User: The target is a PqqD family protein from Collinsella: MELFDDRVVLFESDEGGEYLLVTCEPSGMGGLVVRQTSEGPLTQWCYEESTHVVETFVAHEGLVALEHFYGVRTSNQVARMLSISFADYDCAQRVRSLLRELDAKFDVIEKPIDRTGNDGICGAA

The starting nanobody, numbered sequentially along its chain, is: QLQLVESGGGLVQAGGSMRLSCAASRNVIDFAIGWHRQAPGKQRELVAKIRGERTVYADSVKGRFTISRDNTKNTVYLQMNSLKVEDTAVYYCAAGSMDVYRLYWGQGTQVTVSS

Folding the sequences together gives this model.
Amino acid sequence: MELFDDRVVLFESDEGGEYLLVTCEPSGMGGLVVRQTSEGPLTQWCYEESTHVVETFVAHEGLVALEHFYGVRTSNQVARMLSISFADYDCAQRVRSLLRELDAKFDVIEKPIDRTGNDGICGAA
Amino acid sequence: QLQLVESGGGLVQAGGSMRLSCAASRNVIDFAIGWHRQAPGKQRELVAKIRGERTVYADSVKGRFTISRDNTKNTVYLQMNSLKVEDTAVYYCAAGSMDVYRLYWGQGTQVTVSS
Repeated sequence: MELFDDRVVLFESDEGGEYLLVTCEPSGMGGLVVRQTSEGPLTQWCYEESTHVVETFVAHEGLVALEHFYGVRTSNQVARMLSISFADYDCAQRVRSLLRELDAKFDVIEKPIDRTGNDGICGAA
Repeated sequence: QLQLVESGGGLVQAGGSMRLSCAASRNVIDFAIGWHRQAPGKQRELVAKIRGERTVYADSVKGRFTISRDNTKNTVYLQMNSLKVEDTAVYYCAAGSMDVYRLYWGQGTQVTVSS
């Protein structure tokens, strides 16, 4: 992690012909964004597109809850703890599960937008 | 780990109907589940897929095939009507989810449509 680089890689894989990248960075609203980007045959199966992005937007209150949970004081430190805790293929889903346990608000946005919403078949919400 | 077991294949006359079943060993409500088929000497092709409320069909089967699921039985069905000789193939159930980051396949069931 470089000075002034706010983005932390939580998990990355390029195995089996499928690419997955999960990053965490500060939002412009004092919270966090966890961004999952995937590309490959599983992505095509799940979303009917070769590349898919799922973003989890954590409000400021959620960031504070995570800081308290981990005993840290910055969003970068939170991101590093998340990478240590959840570095696996289901990283983004595990972050959302932790947020639910802490009663922290978050929003999930898929690109393109998936109108099936709460049914989150391939890991969205 | 997920196991998929297909059933319902066999021999049927052209114009007839057949229903395939794919039983999953666990709850698959969050999976994209569907069917591929492969005729001898041809590439495997998508037939139908269901993800939440969204269904997707190959053009060659639209209007003739219907995919559905029964979440209480962890089972997905493919109803095949107005069968053609060209529908003859091994039909494979497939299920995948980004949360488990894996695509699972069944062993396949033969469907043979005779003229």

Advisor: Every structure and outcome here is computed, with no affinity measured.

User: The first candidate makes F31H and A32Y in the binder's CDR1. Phe31 has no stable contact, while Ala32 touches target Trp45 and forms a backbone hydrogen bond to it. Does this leave binding unchanged?

Advisor: No, predicted binding goes down, so the starting design remains the incumbent. No reliable pose emerges. Tyrosine may crowd Trp45, though either change could be responsible.

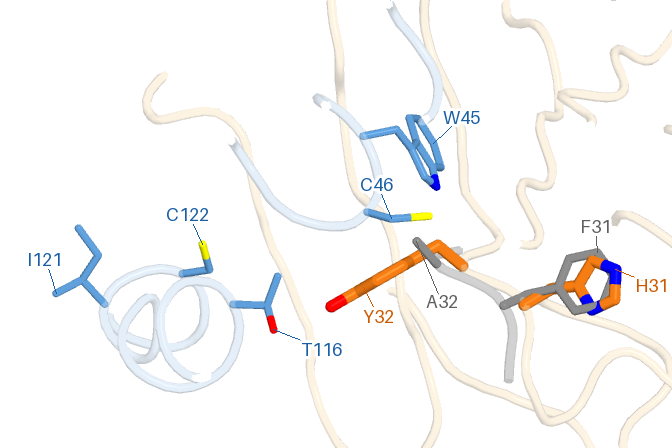
A32Y and F31H, with old side chains gray, new ones orange, and target residues including Trp45 and Cys46 blue. The close-ups each come from a single predicted structure, whose polar contacts are dashed; the text goes by what most predictions agree on, which may be fewer bonds.

User: Binder Ile29 in CDR1 and Gly52 in CDR2 make no lasting contacts. What are I29Y and G52R likely to do to binding?

Advisor: Likely enhance it, the prediction says, and both carry forward. Tyr29 still has no partner, and Arg52 only grazes target Gly123 and Ala125. Binder Arg51 gains contact with target Tyr47, while it and binder Met98 lose contacts with target Cys46. Extra positive charge may suit this acidic target, but the contacts offer no clear explanation.

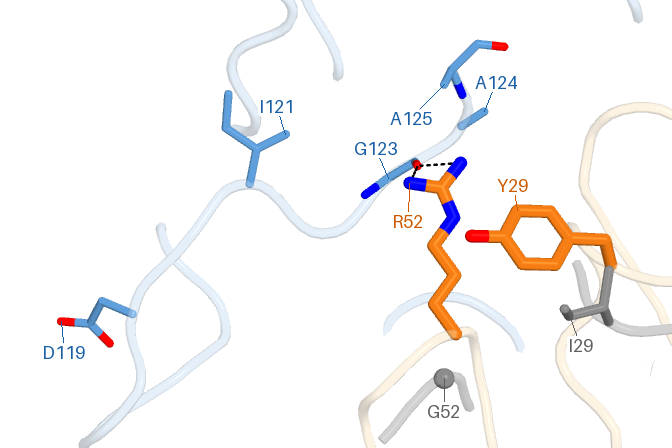
G52R and I29Y, with target Asp119, Gly123 and Ala125.

User: Binder Gly34 in CDR1 just brushes target Trp45, as Arg52 does the target's tail. After G34L and R52Y, does binding go down?

Advisor: Yes, predicted binding falls sharply, and both changes are dropped. The pose is uncertain. Leucine may not fit beside Trp45, or losing arginine's charge may hurt.

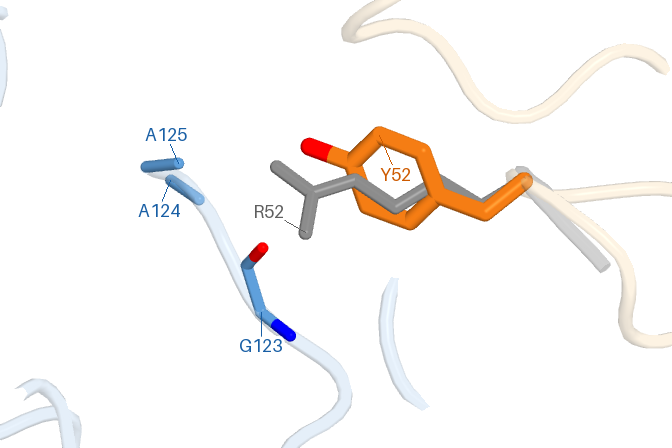
R52Y overlaid on the incumbent's pose, with target Gly123, Ala124 and Ala125.

User: In the binder's CDR3, Ala94 rests against target Trp45. Binder Tyr101 touches target Glu18, Leu20 and Tyr89, and hydrogen-bonds to Glu18's backbone. Does a candidate with A94M and Y101L bind less or more avidly than the incumbent?

Advisor: Far less avidly, as modelled, so the incumbent stays. Without a dependable pose, one guess is that methionine takes space Trp45 needs, though losing the tyrosine ring could also matter.

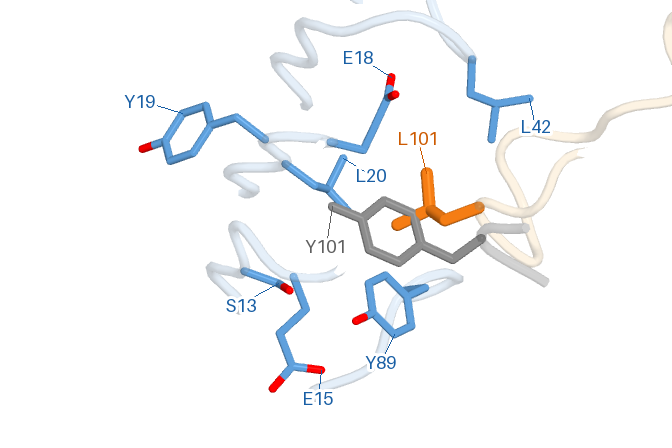
Y101L, with target Glu18, Leu20, Leu42 and Tyr89.

User: Next come I33T, at a CDR1 residue that skims target Trp45, and Y101F, at the tyrosine bonded to target Glu18. Is it correct that this candidate outperforms the incumbent?

Advisor: No, predicted performance is on par, and neither is kept. Thr33 still skims Trp45. Phe101 loses the hydrogen bond but lies against target Glu18, Leu20, Leu42 and Tyr89, suggesting that packing matters more here than the hydroxyl.

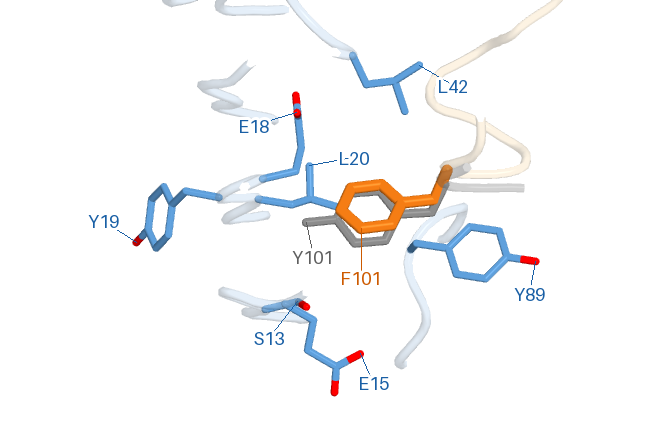
Y101F, with target Glu18, Leu20, Leu42 and Tyr89.

User: Binder Arg51 in CDR2 leans on target Tyr47, and binder Leu103 in CDR3 on target Trp45. Do R51W and L103T leave binding unchanged?

Advisor: No, computed binding drops steeply, and the incumbent stands. The binder cannot be placed reliably. Tryptophan may be awkwardly bulky at 51, or threonine too short to cover Trp45.

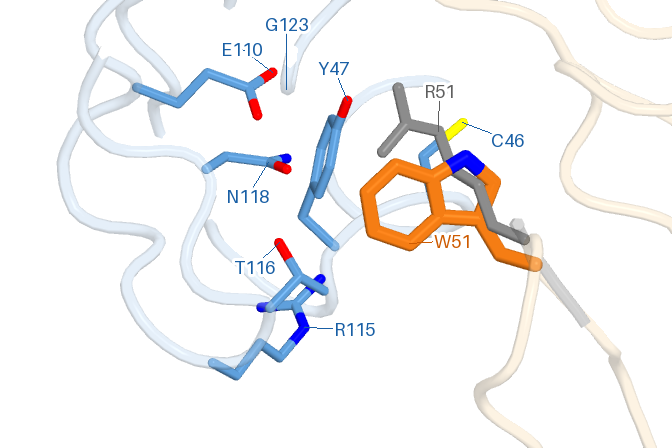
R51W, with target Cys46, Tyr47 and Glu110.

User: Binder Arg54 in CDR2 forms a salt bridge with target Glu48. What's R54Y likely to do to binding?

Advisor: Likely diminish it, by the prediction, so Arg54 stays. No convincing pose appears. Neutral tyrosine cannot form a salt bridge, which suggests positive charge is useful near Glu48.

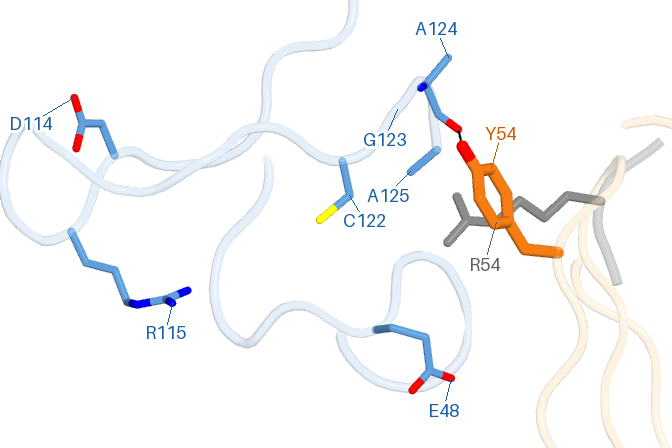
R54Y, with target Glu48, Asp114 and Arg115.

User: Binder Lys49 in CDR2 lies against target Trp45 and Glu48, hydrogen-bonding to the former's backbone and forming a salt bridge with the latter. After K49Y, does binding go down?

Advisor: Yes, it is predicted to go down a long way, and Lys49 is retained. The complex is left uncertain. A rigid, neutral ring probably cannot replace a flexible chain whose charged tip serves both partners.

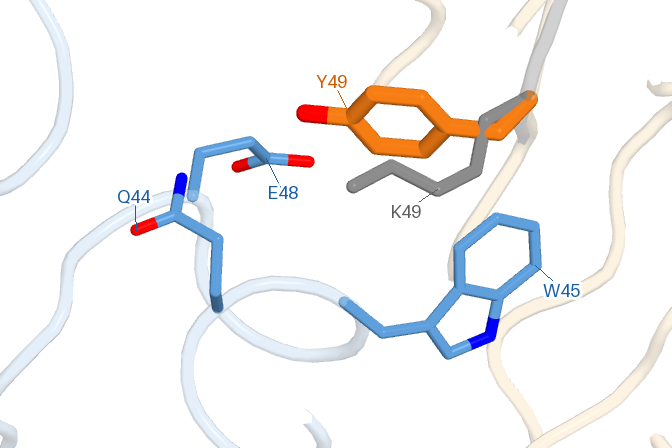
K49Y overlaid on the incumbent's pose, with target Gln44, Trp45 and Glu48.

User: Binder Asp99 in CDR3 touches target Gln93. Does the D99S candidate bind less or more avidly than the incumbent?

Advisor: Less avidly in the prediction, so it is set aside. Ser99 holds no consistent contact, perhaps because it is too short to reach Gln93.

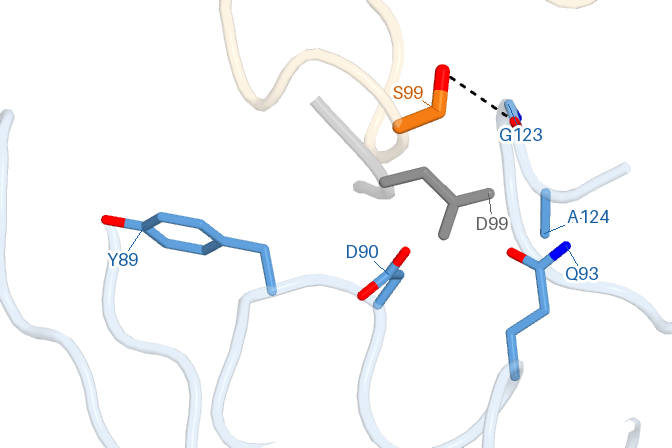
D99S, with target Tyr89, Asp90 and Gln93.

User: Binder Tyr101 sits against target Glu18, Leu20 and Tyr89, and its neighbour Arg102 grazes target Leu42. Is it correct that Y101M with R102T outperforms the incumbent?

Advisor: No, computed performance is about equal, and the incumbent remains. Met101 touches target Glu18, Leu42 and Tyr89, Thr102 still grazes Leu42, and binder Met98 reaches Glu18. A flexible hydrophobic chain can apparently stand in for the ring.

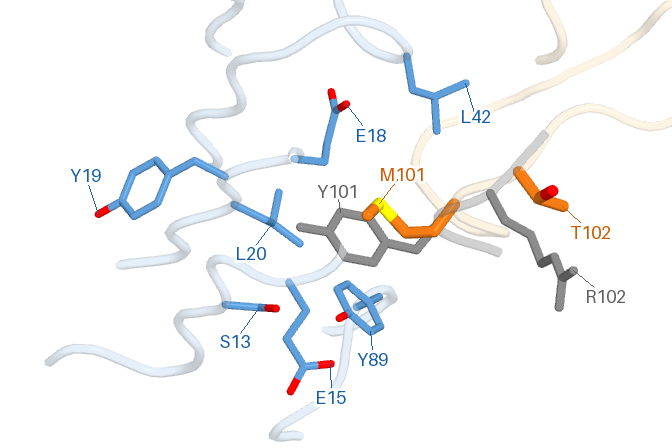
Y101M and R102T, with target Glu18, Leu42 and Tyr89.

User: Binder Arg51 meets target Tyr47, and binder Tyr101 occupies the patch around target Glu18. Do R51L and Y101W leave binding unchanged?

Advisor: No, modelled binding goes down, and neither carries forward. Leu51 keeps the Tyr47 contact, and Trp101 spreads across target Glu18, Tyr19, Leu20, Ser38 and Tyr89. However, target Trp45 loses its hydrogen bond with binder Ala32 and its contact with binder Leu46. The larger ring may shift the binder, or Arg51's charge may be missed.

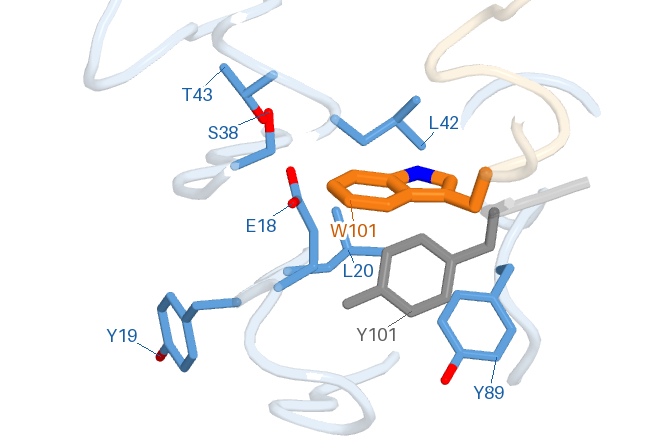
Y101W, with target Glu18, Tyr19, Leu20, Ser38 and Tyr89.

User: Binder Gly96 in CDR3 lightly touches target Leu42, Trp45 and Cys46. What's G96H likely to do to binding?

Advisor: It is expected to diminish binding greatly, so glycine stays. No trustworthy pose results. There is probably no room for a ring against this target helix, or the loop may need glycine's backbone freedom.

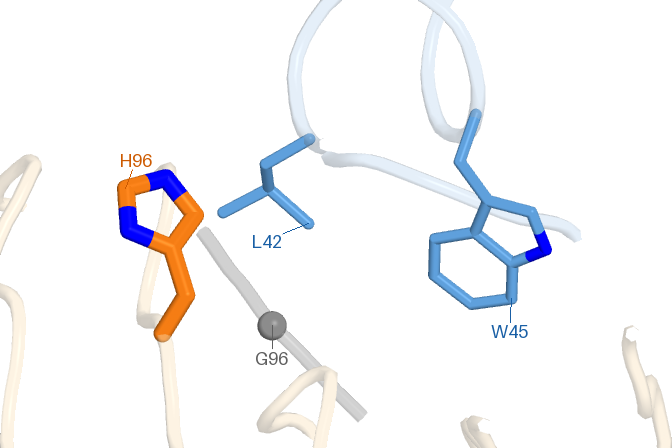
G96H, with target Leu42 and Trp45.

User: Binder Leu103 rests on target Trp45. After L103K, does binding go down?

Advisor: No, predicted binding goes up instead, making this the incumbent. Lys103 also rests on Trp45, so the contacts do not explain the gain. Its hydrocarbon stem may preserve packing while its charge suits the acidic target.

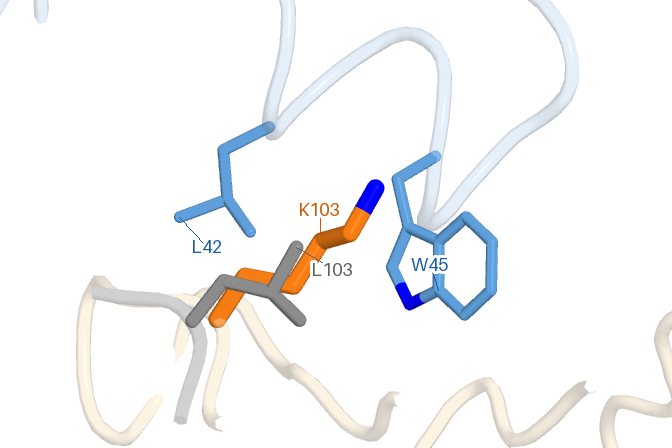
L103K, with target Leu42 and Trp45.

User: Binder Asp99 touches target Gln93, and binder Lys103 touches target Trp45. With D99Y and K103I, does the candidate bind less or more avidly?

Advisor: Far more avidly, as computed, and both join the incumbent. Tyr99 lies against target Asp90 and Gln93 and hydrogen-bonds to target Arg96. Ile103 covers target Leu42 as well as Trp45.

Binder Asp30 gains a hydrogen bond to Gln93, and binder Met98 and Tyr101 reach target Glu18 and Leu42, respectively. Trp45 loses its bond with binder Ala32 and its contact with binder Leu46. Broader CDR3 packing plausibly outweighs those losses, though this candidate cannot divide the credit between its changes.

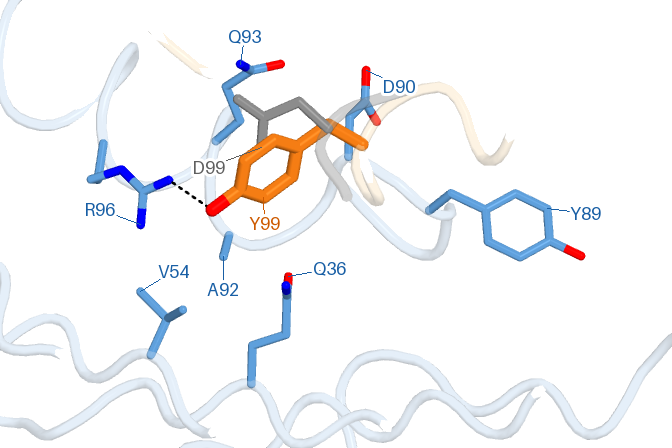
D99Y, with target Asp90, Gln93 and Arg96.

User: Binder Tyr99 now engages target Asp90, Gln93 and Arg96. Is it correct that Y99G outperforms the incumbent?

Advisor: No, it is predicted to underperform, so Tyr99 stays. Gly99 only brushes the surface, and binder Asp30 loses its bond to Gln93. New contacts from binder Arg51 and Met98 apparently fail to compensate. This single change supports a contribution from the tyrosine itself.

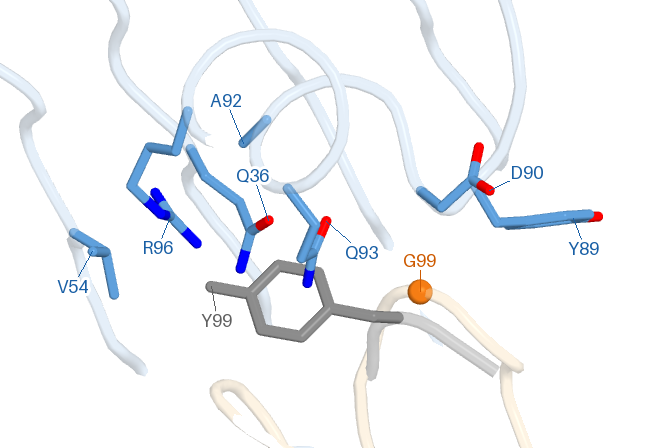
Y99G, with target Tyr89, Asp90, Gln93 and Arg96.

User: Binder Val56 in CDR2 touches target Glu48, and binder Tyr99 has those same partners. Do V56T and Y99D leave binding unchanged?

Advisor: No, computed binding goes down, and both are discarded. Thr56 still meets Glu48. Asp99 touches target Gln93 and forms a salt bridge with target Arg96, but misses target Asp90. Binder Asp30 loses its Gln93 bond, and binder Met98 its contact with target Glu18. Charge pairing seems a poor substitute for the ring, although Thr56 may share the blame.

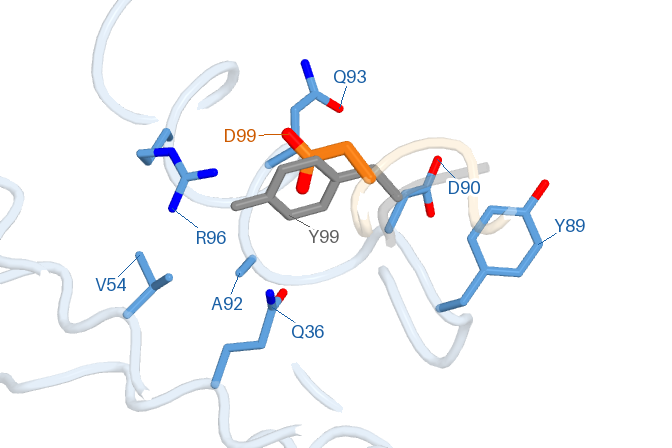
Y99D, with target Asp90, Gln93 and Arg96.

User: Binder Ala32 sits against target Trp45 and Cys46, while binder Arg102 skims target Leu42. What are A32I and R102F likely to do to binding?

Advisor: Likely diminish it severely, according to the prediction, so the incumbent holds. The pose is unresolved. As with A32Y, crowding at Trp45 is plausible, but neither change at 32 appears alone.

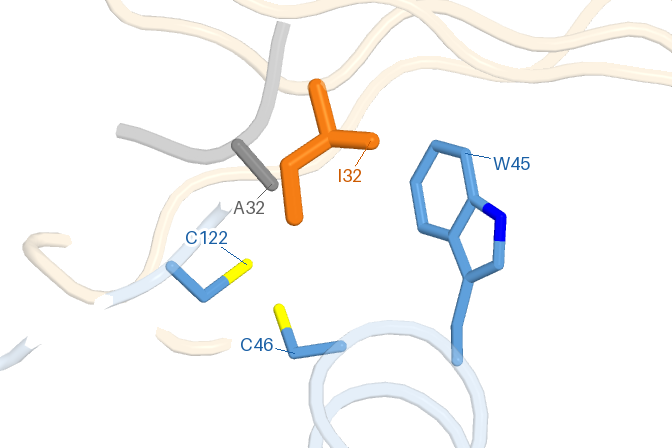
A32I, with target Trp45, Cys46 and Cys122.

User: Binder Tyr101 contacts target Glu18, Leu42 and Tyr89, and binder Ile103 contacts target Leu42 and Trp45. After Y101K and I103Y, does binding go down?

Advisor: Yes, modelled binding goes far down, and neither is adopted. Yet both positions keep their partners, and Lys101 adds hydrogen bonds to Tyr89 and the backbone of target Glu15. The contacts leave the loss unexplained. Partly burying lysine's charge, or fitting a ring at 103, may be costly.

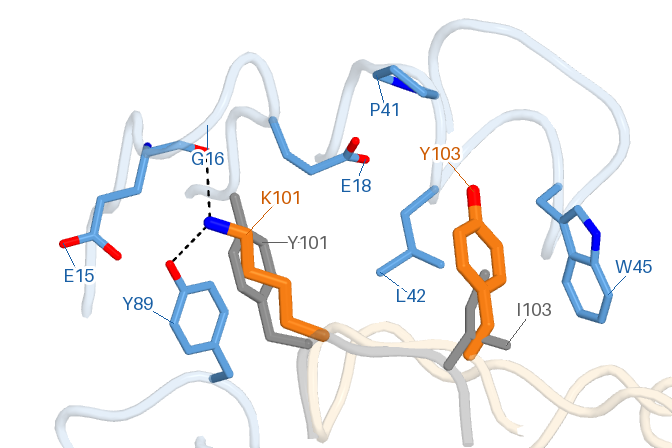
Y101K and I103Y, with target Glu15, Leu42, Trp45 and Tyr89.

User: Binder Tyr99 hydrogen-bonds to target Arg96, and binder Tyr101 meets target Glu18, Leu42 and Tyr89. With Y99F and Y101T, does the candidate bind less or more avidly?

Advisor: Much less avidly, by the prediction, so both tyrosines stay. There is no reliable pose to inspect. Phenylalanine lacks the hydroxyl for bonding to Arg96, and threonine may be too small for its patch. Either could contribute.

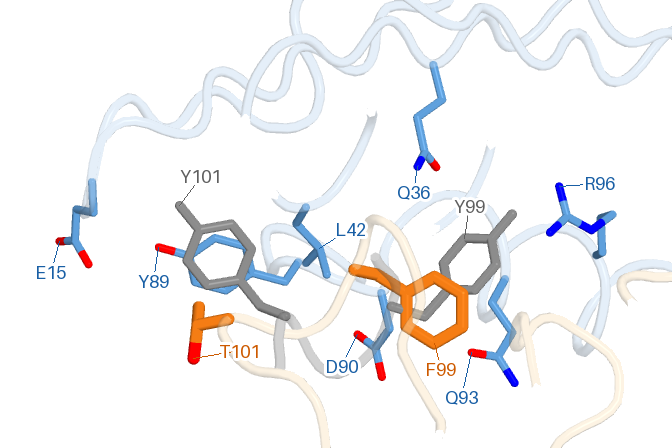
Y99F and Y101T, with target Leu42, Tyr89, Gln93 and Arg96.

User: Which design is best overall, and what does this target want from a binder?

Advisor: The best carries I29Y, G52R, D99Y and L103I relative to the start, and is predicted to bind far better, with a confidently modelled interface: QLQLVESGGGLVQAGGSMRLSCAASRNVYDFAIGWHRQAPGKQRELVAKIRRERTVYADSVKGRFTISRDNTKNTVYLQMNSLKVEDTAVYYCAAGSMYVYRIYWGQGTQVTVSS

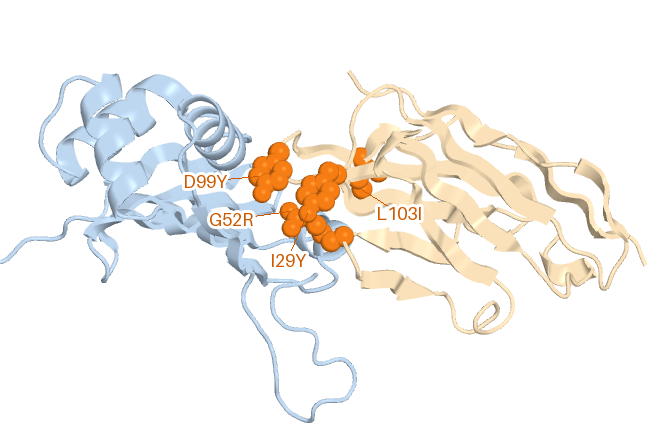
The final complex, with the target pale blue, the binder pale orange, and side chains that differ from the start as orange spheres.

The predictions favor enclosing target Trp45 with binder Ala32, His36, Lys49, Ala94 and Ile103. Nearby small residues seem best left small. That is clearest for binder Gly96, since enlargements at 32, 34 and 94 come only in paired changes. At 103, lysine improves on leucine, and isoleucine does well alongside Tyr99.

In CDR2 they favor positive charge. In the final model, binder Lys49 pairs with target Glu48, and binder Arg51 and Arg52 with target Glu110. Every candidate replacing one of these, or binder Arg54, with a neutral residue fares worse.

In CDR3 they favor broad packing, with binder Met98 against target Glu18, Leu42 and Tyr47, and binder Tyr99 across target Asp90, Gln93 and Arg96. Binder position 101 appears to accept tyrosine, phenylalanine or methionine, whereas paired changes containing leucine, tryptophan, lysine or threonine there lose ground. Overall, the predictions argue against crowding target Trp45, stripping charge from CDR2 or shortening the binder's side chain at 99.